# Reshaping a minibinder against a Leptospira regulatory protein

The target is a predicted sensory transduction regulatory protein from Leptospira, or possibly one domain of it: MKDILIVEDNAIVAIHLRMFLEINGYKVVGKFAKGLEAISFIESRIPDLILMDIMLDDEINGIDIVRMIRAFTQVPVIFMSALTDQETFDQLEKLSNIKLAKKPFVEDTLLQMIQSVTNS

The starting design is a minibinder of 92 residues: MNVFEKLKEYAEKYKDNPIIYKIYKKQLKELKELDEEYKLSPRILEYIEEFVDAIVEALKDKLSEEELKEDEIYAEGIIKSLKKIAAKENSQ

Predicted complex (target, then binder):
């Protein structure tokens, strides 16, 4: 069973993701709306995958979080975003071991992406 | 207070806002149909309680139609997932 962390500030989206993952046999080990809380959790327990919203209602965004955790882990990250401008793509290209999923997510597409990065 | 009474209360609170009222009434209808069709486990009831709390929080302040549409899409997904879980548990 693979351990997945959710970082998402919309409570409806976060609950939907948790239910979707649990139905498909994944374990949700944490749900965080705040970037610093998520980083603190990851420092203590590295999950098998992080589902990360790029746009968080917080001082740091999802890209900032991944940039910071790359100092100590290469855990796969699937970013979720409704908007994909060139500046965002340029920032993502500088990060290792990431994928991008469009919001709102399509369940089968997201599941295939999760399976591709959690294969072990 | 159970989740149905909470939804009824908030629907009445927003009766003069037709967009928000309609969202609350829709969720109340969907969850009542779920409860009538299936025997709901404690796990499912916990999901439902969290879902209702999230809707109340999301709709608490005035929202744009775009923000409300996104919330509706995810709410529909949650109802669909609840039905899948309930059907699986009731078939065992």
């Amino acid at each position: 069973m693979k351990d997945i962390l959710i970082v998402e500030d919309n409570a409806i989206v976060a609950i939907h993701l948790r239910m979707f993952l649990e139905i498909n046999g994944y374990k949700v080990v944490g749900k965080f709306a705040k970037g610093l809380e998520a980083i603190s959790f990851i420092e203590s327990r590295i999950p098998d995958l992080i589902l990360m919203d790029i746009m968080l209602d917080d001082e740091i965004n999802g890209i900032d979080i991944v940039r910071m955790i790359r100092a100590f882990t290469q855990v796969p990250v699937i970013f979720m975003s409704a908007l994909t401008d060139q500046e965002t793509f340029d920032q993502l290209e500088k990060l290792s071991n990431i994928k991008l999923a469009k919001k709102p997510f399509v369940e089968d597409t997201l599941l295939q992406m999760i399976q591709s990065v959690t294969n072990s | 207070m159970n989740v149905f009474e909470k939804l009824k209360e908030y629907a009445e609170k927003y009766k003069d806002n037709p967009i928000i009222y309609k969202i609350y009434k829709k969720q109340l209808k969907e969850l009542k149909e779920l409860d009538e069709e299936y025997k709901l486990s404690p796990r499912i009831l916990e999901y439902i309680e969290e879902f209702v709390d999230a809707i109340v929080e999301a709709l608490k302040d005035k929202l744009s139609e775009e923000e409300l549409k996104e919330d509706e899409i995810y709410a529909e997904g949650i109802i669909k997932s609840l039905k899948k879980i309930a059907a699986k548990e009731n078939s065992q």

The site on the target is largely helical. A11, I12, V13, I15, M19, F20 and I23 supply nonpolar surface, interspersed with H16, R18 and E22. Loop residues N10, K103, P104 and F105 complete the site, along with the helical E107.

The binder approaches with helices 3 and 4. On helix 3, Y47 lies against the target's R18 and M19 and hydrogen-bonds to E22, while binder E50 pairs with target R18 and binder A54 meets target A11 and I12. Helix 4 presents D71, Y74, I78, L82 and I85 along a track from the target's N10 to its I23.

All structures and binding outcomes here come from prediction, and none has been measured. Each round makes one or more substitutions in the parent, the best design up to that point, and is judged against it.

## Round 1: Y74S

Y74S, on binder helix 4, is predicted to improve binding. The tyrosine spanned the target's V13, H16, P104 and F105. Serine gives up the two loop residues, but stays against V13 and H16, adds I12 and forms a hydrogen bond to H16. Elsewhere, binder E70 reaches target V13, and binder E50 gains a salt bridge with target K31.

A large aromatic ring can make many contacts and still fit poorly. A plausible reading is that serine lets the helix settle more comfortably while offering the histidine a polar partner. Y74S is carried forward.

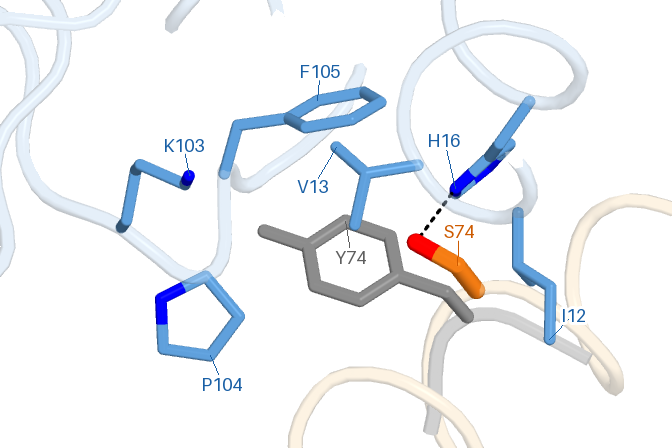
Y74S, with the old side chain in gray, the new one in orange, and target residues I12, V13, H16, K103, P104 and F105 in blue. Dashes in these pictures mark polar contacts in a single prediction; the description keeps to bonds found in a majority of the models.

## Round 2: L82T

With L82T, the predicted effect is strongly negative. In the parent, this helix 4 leucine rests against the target's M19, but the variant cannot be placed on the target with confidence. Threonine is shorter, more polar and less suited to a helix, and any of these properties could weaken a nonpolar contact with methionine. Leucine stays.

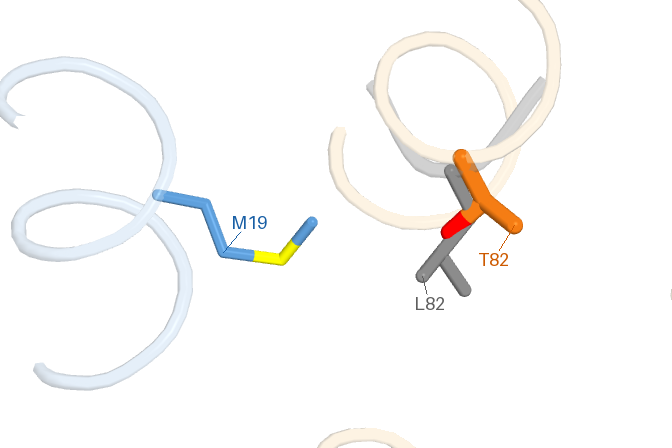
L82T beside target M19, with the variant laid onto the parent's pose.

## Round 3: D71N

D71N outperforms the parent in silico. At this helix 4 position, asparagine does what aspartate did, hydrogen-bonding to the target's N10 and lying against its I12. Binder A58 now touches target I12 as well.

The contacts of residue 71 do not explain the gain, though chemistry suggests a reason. A neutral amide keeps the shape and hydrogen-bonding ability, and should cost less than a charged carboxylate to shield from water beside an isoleucine. The variant becomes the parent.

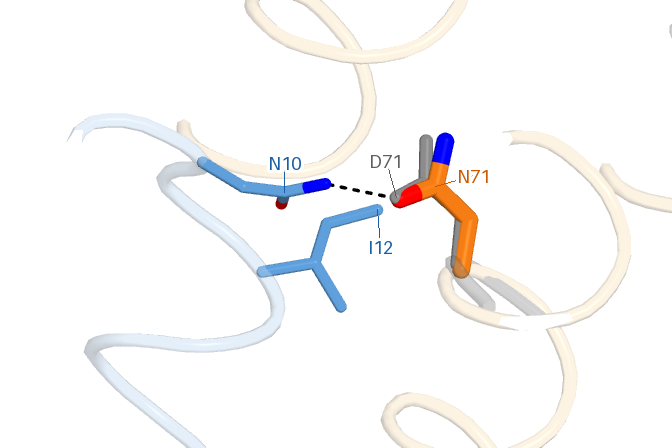
D71N with target residues N10 and I12.

## Round 4: E57I

E57I leaves predicted binding essentially unchanged. Glutamate and isoleucine both touch the target's A11 from this position on helix 3. Alanine offers little surface to cover, which may be why a greasier partner earns nothing. The parent keeps E57.

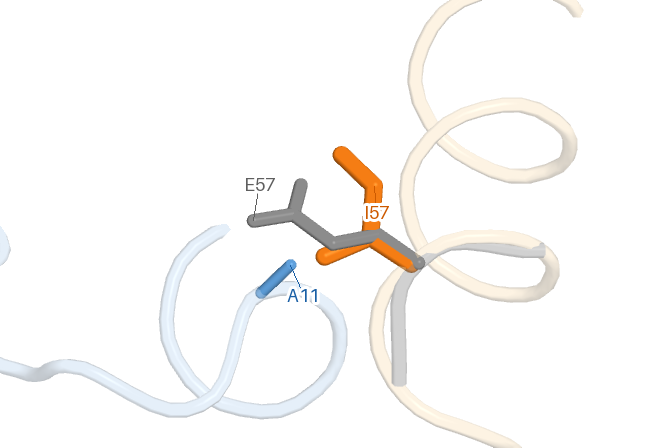
E57I next to target A11.

## Round 5: E70F

The E70F variant is about as likely to bind as the parent, by the model. On helix 4, the parent's glutamate lies against target V13 and forms a salt bridge with target K103. Phenylalanine instead meets the target's A82 and P104, while the binder's A54 and A58 lose touch with target I12.

This looks like an even trade, with new nonpolar contacts offsetting those given up. The substitution is not kept.

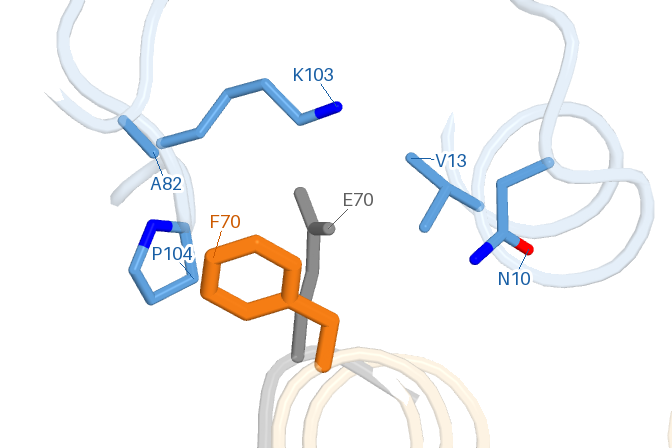
E70F among target residues N10, V13, A82, K103 and P104.

## Round 6: E50P

E50P is predicted to impair binding severely. The glutamate formed a salt bridge with the target's R18, and with proline no reliable binding geometry emerges.

Two things change at once: the charge disappears, and helix 3 receives a residue that cannot donate a backbone hydrogen bond. Distortion of the helix is a likely cause, although this round alone cannot separate the two. E50 remains.

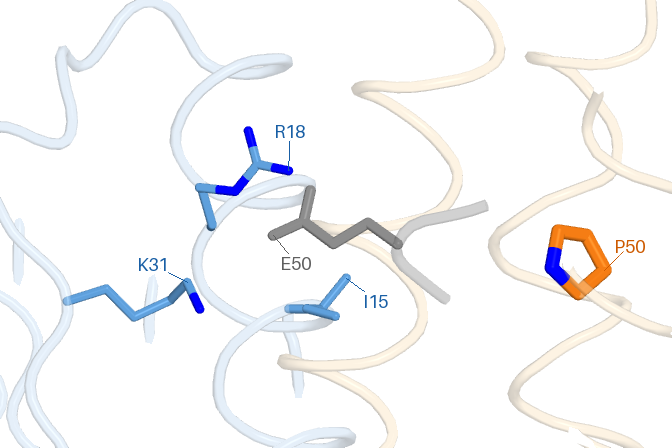
E50P laid onto the parent's pose, with target I15, R18 and K31.

## Round 7: E57Q

For E57Q, the predicted effect is neutral. Glutamine does not hold the contact that glutamate made with target A11, and binder A58 slips off target I12. Together with E57I, this suggests that position 57 is peripheral, since neither its charge nor its touch on the target seems to count for much. The parent is unchanged.

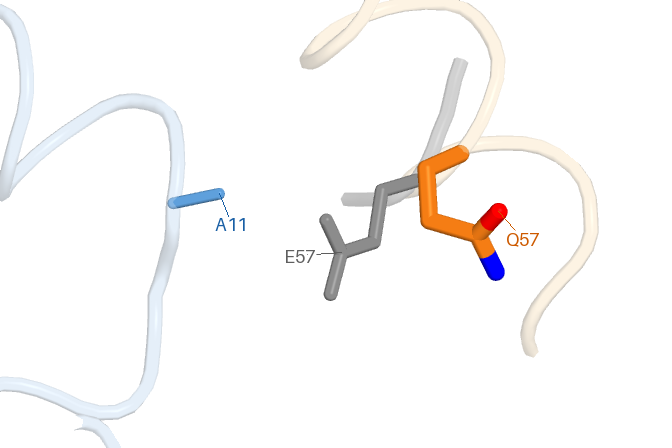
E57Q and target A11.

## Round 8: F51L+S74I+K80E

F51L+S74I+K80E underperforms badly in silico. On helix 3, F51 only grazed the target's I15, and leucine similarly grazes I12 and I15. Isoleucine at binder position 74 retains target I12 and V13 but loses H16, hydrogen bond included. Neither lysine nor glutamate at position 80, on helix 4, engages the target consistently. Binder E70 also parts from target V13 and K103, and binder A58 from target I12.

The change at 74 is the most visible suspect, since a branched nonpolar side chain cannot replace serine's hydroxyl. Blame cannot be assigned among simultaneous substitutions, however, and all three are dropped.

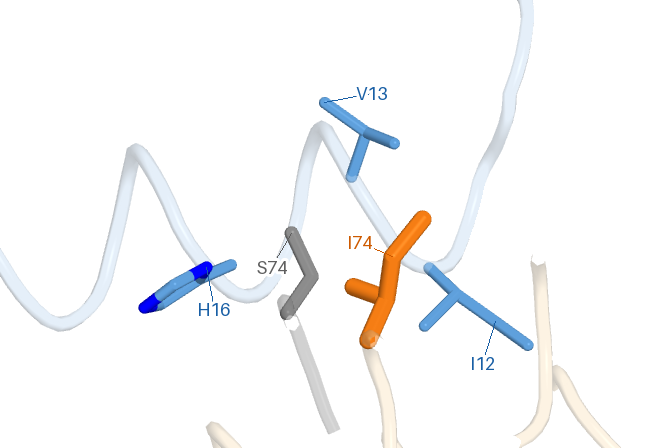
S74I with target I12, V13 and H16.

## Round 9: A54K+I73Y+I78Q

A54K+I73Y+I78Q is far less likely to bind, by the model, which finds no dependable arrangement for the complex. Each replaced residue had a role: A54 sat against the target's A11 and I12, I73 on helix 4 against its P104, and I78 against its I15, H16 and M19.

Lysine puts length and charge where a methyl group fitted, tyrosine adds bulk by the loop, and glutamine brings polarity to a mostly nonpolar patch. Any one might be enough to disrupt the fit. None is carried forward.

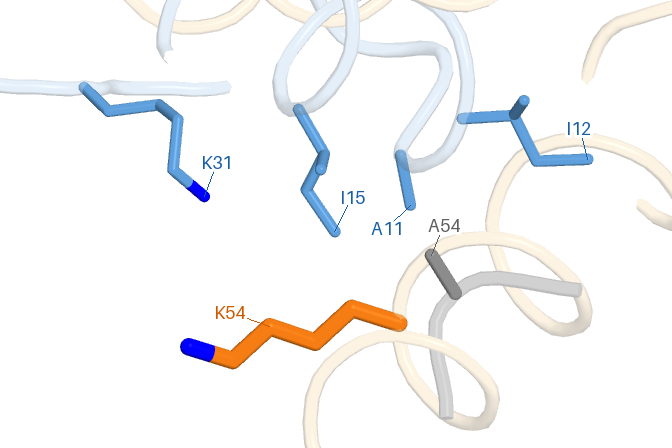
A54K laid onto the parent's pose, with target A11, I12, I15 and K31.

## Round 10: E50M

E50M performs on a par with the parent in silico. The salt bridge to target R18 disappears, and methionine leans against target I15 instead.

This helps interpret round 6. The salt bridge can be traded away, at least for a helix-friendly residue that finds another contact, so proline probably did its damage through the backbone. With no gain on offer, E50 is retained.

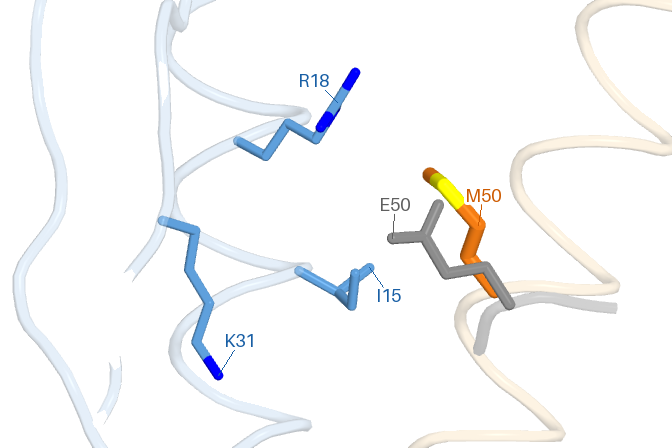
E50M with target I15, R18 and K31.

## Round 11: G77A

G77A is predicted neither to improve nor to impair binding. The helix 4 glycine was only marginally in touch with the target's H16 and E107. Alanine makes a firmer contact with H16, while binder A58 loses target I12. There appears to be room for a methyl group, but no net reward for it, and glycine stays.

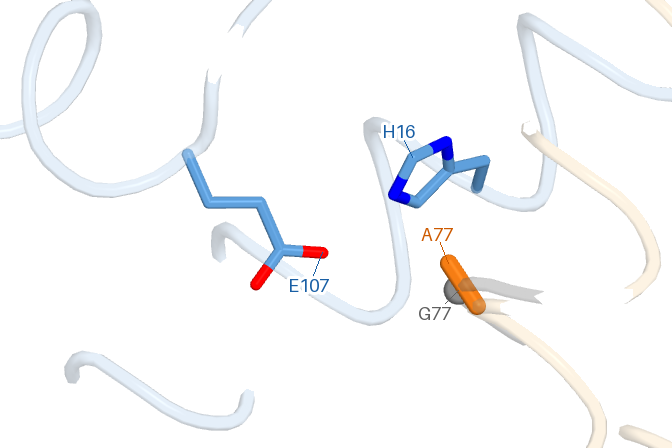
G77A near target H16 and E107.

## Round 12: E57A+I73P+S74Q

The predicted effect of E57A+I73P+S74Q is negative, and large. Alanine at 57 no longer reaches target A11, and proline at 73 abandons target P104. Glutamine at 74 keeps target V13 and the hydrogen bond to H16, but loses I12. Binder I78 picks up target I12, whereas binder A58 lets go of it and binder E70 separates from target V13 and K103.

Position 57 tolerated earlier changes, so suspicion falls on the proline within helix 4 and the longer side chain at 74, though neither is isolated here. A hydrogen bond to target H16 is evidently not enough to rescue this combination. The parent stands.

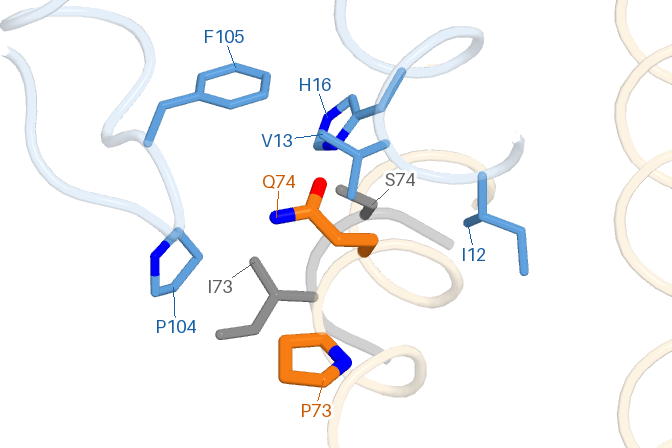
S74Q and I73P with target I12, V13, H16, P104 and F105.

## Round 13: L82V

L82V makes the design less likely to bind, by the model. Valine only brushes the target's M19, which leucine contacted fully, and binder A58 loses target I12.

Valine has nearly the shape of threonine without the hydroxyl, and its penalty is milder than that of round 2. The comparison suggests that a short, beta-branched residue is already costly here and that polarity adds to the cost. L82 is kept.

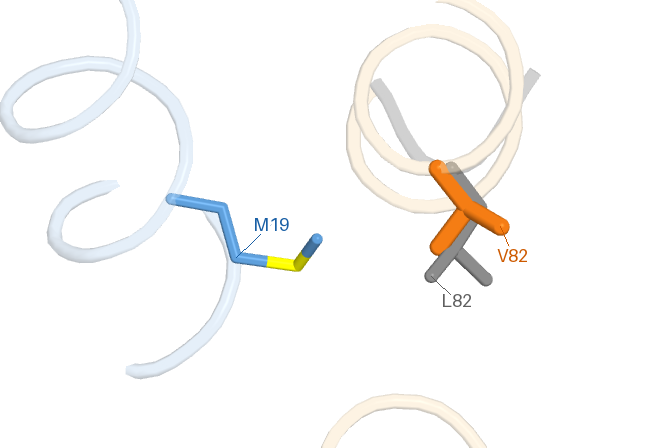
L82V beside target M19.

## Round 14: S74R

S74R underperforms the parent in silico. Arginine keeps only V13 of serine's target partners, losing I12 and H16. Nearby, binder E70 leaves target V13 and K103, and binder I73 leaves target P104.

New contacts do form, but fail to compensate: a salt bridge from binder E46 to target R18, a hydrogen bond from binder S81 to target H16, and a contact between binder I78 and target I12. The rearrangement suggests that a long side chain crowds this spot, consistent with serine's advantage over tyrosine. Serine remains in place.

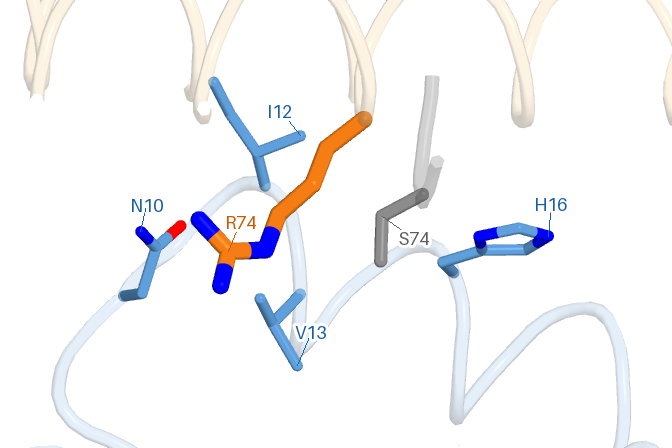
S74R with target N10, I12, V13 and H16.

## Round 15: S81L

For S81L, the predicted effect is positive. The helix 4 serine scarcely reached the target's M19 and I23. Leucine makes full contact with both and with F20 as well.

Here a small polar residue faced a nonpolar patch that it could not cover. Leucine probably helps by burying that surface, extending the row formed by the binder's I78, L82 and I85. S81L joins the parent.

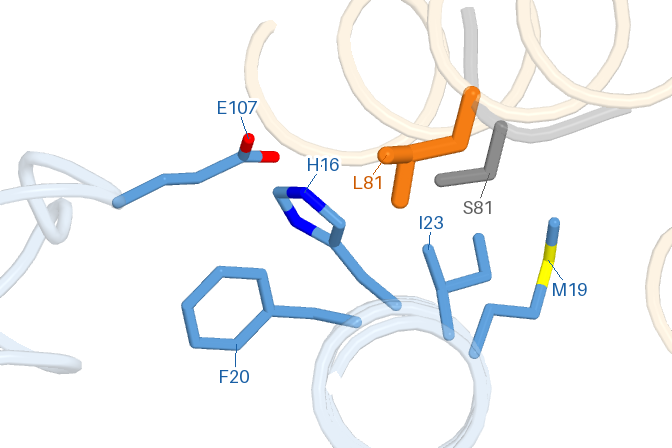
S81L among target H16, M19, F20, I23 and E107.

## Round 16: F51N

F51N is predicted to impair binding sharply. The phenylalanine has only glancing contact with the target's I12 and I15, yet with asparagine the complex can no longer be modelled confidently.

Such light contacts do not explain so large a loss. The ring may support the binder's own helical packing, or keep water away from the nonpolar interface, and a small polar amide would do neither well. F51 stays.

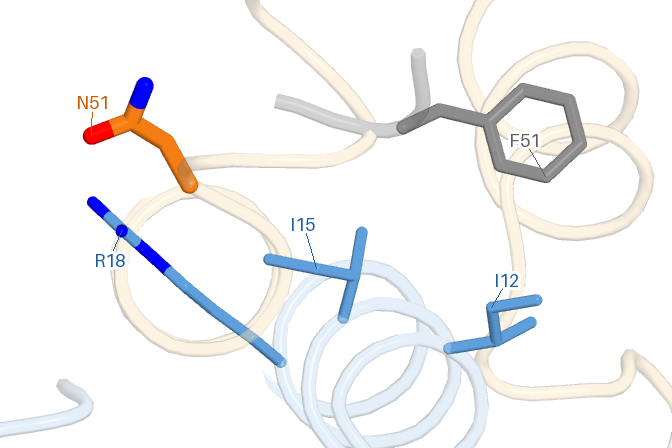
F51N laid onto the parent's pose, with target I12, I15 and R18.

## Round 17: E9F+A58V+K80R

E9F+A58V+K80R outperforms the parent in silico. Position 9, on helix 1, makes no persistent contact with the target before or after. On helix 3, valine at 58 covers target A11 as well as the I12 that alanine touched. Arginine at 80 forms a salt bridge with target E107, where lysine had no stable partner.

Fuller nonpolar packing and a new charge pair are both reasonable explanations, but no variant separates them or rules out an indirect effect of E9F. All three are carried forward.

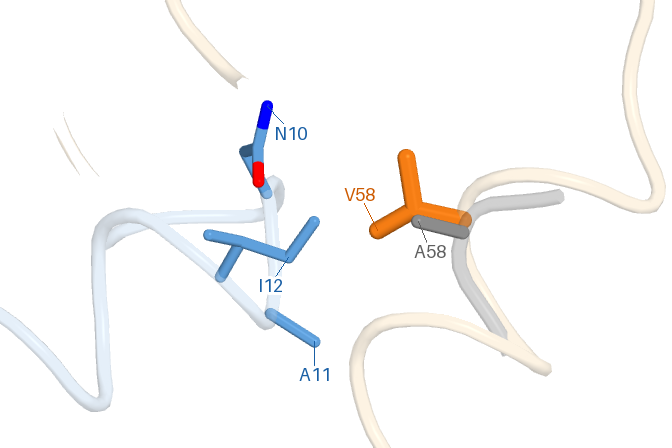
A58V with target N10, A11 and I12.

## The final design

The best design overall is the one from round 17: MNVFEKLKFYAEKYKDNPIIYKIYKKQLKELKELDEEYKLSPRILEYIEEFVDAIVEVLKDKLSEEELKENEISAEGIIRLLKKIAAKENSQ

It carries E9F+A58V+D71N+Y74S+K80R+S81L. It far outperforms the starting design in silico, and its interface is predicted with confidence.

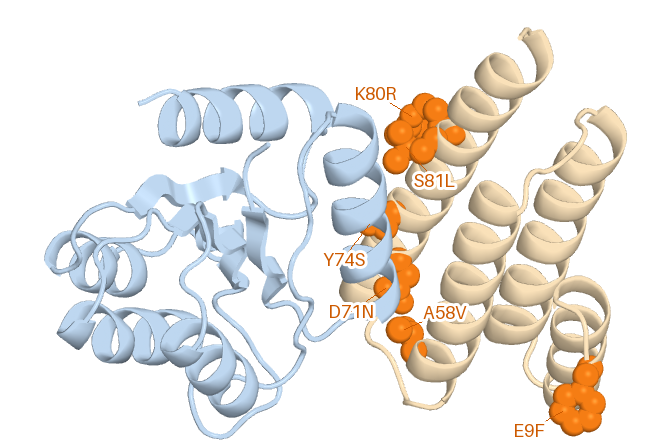
The final complex, with the target in pale blue, the binder in pale orange and the side chains that differ from the start as orange spheres.

## What the target wants from a binder

The predictions favor nonpolar coverage of the target's helix, with side chains sized to each spot. Around target M19, F20 and I23, leucines at binder positions 81 and 82 have the clearest support, flanked by I78 and I85. Around target A11 and I12, the final design uses A54, I55 and V58, whose individual contributions are unresolved. Binder F51 is worth preserving despite its light contact.

Among polar residues, the predictions favor a small serine at 74, facing target H16, and a neutral asparagine at 71, facing target N10. Binder Y47 hydrogen-bonds to target E22 but was never varied. Salt bridges from binder E50, E70 and R80 reach target R18, K103 and E107, respectively. The first two can be exchanged for nonpolar contacts at little predicted cost, and the third was introduced only in combination. Binder positions 57 and 77 tolerate the single substitutions tried.

The predictions argue against bulky residues at binder position 74, short or polar ones at 82, a small polar residue at 51, and proline within the contacting helices.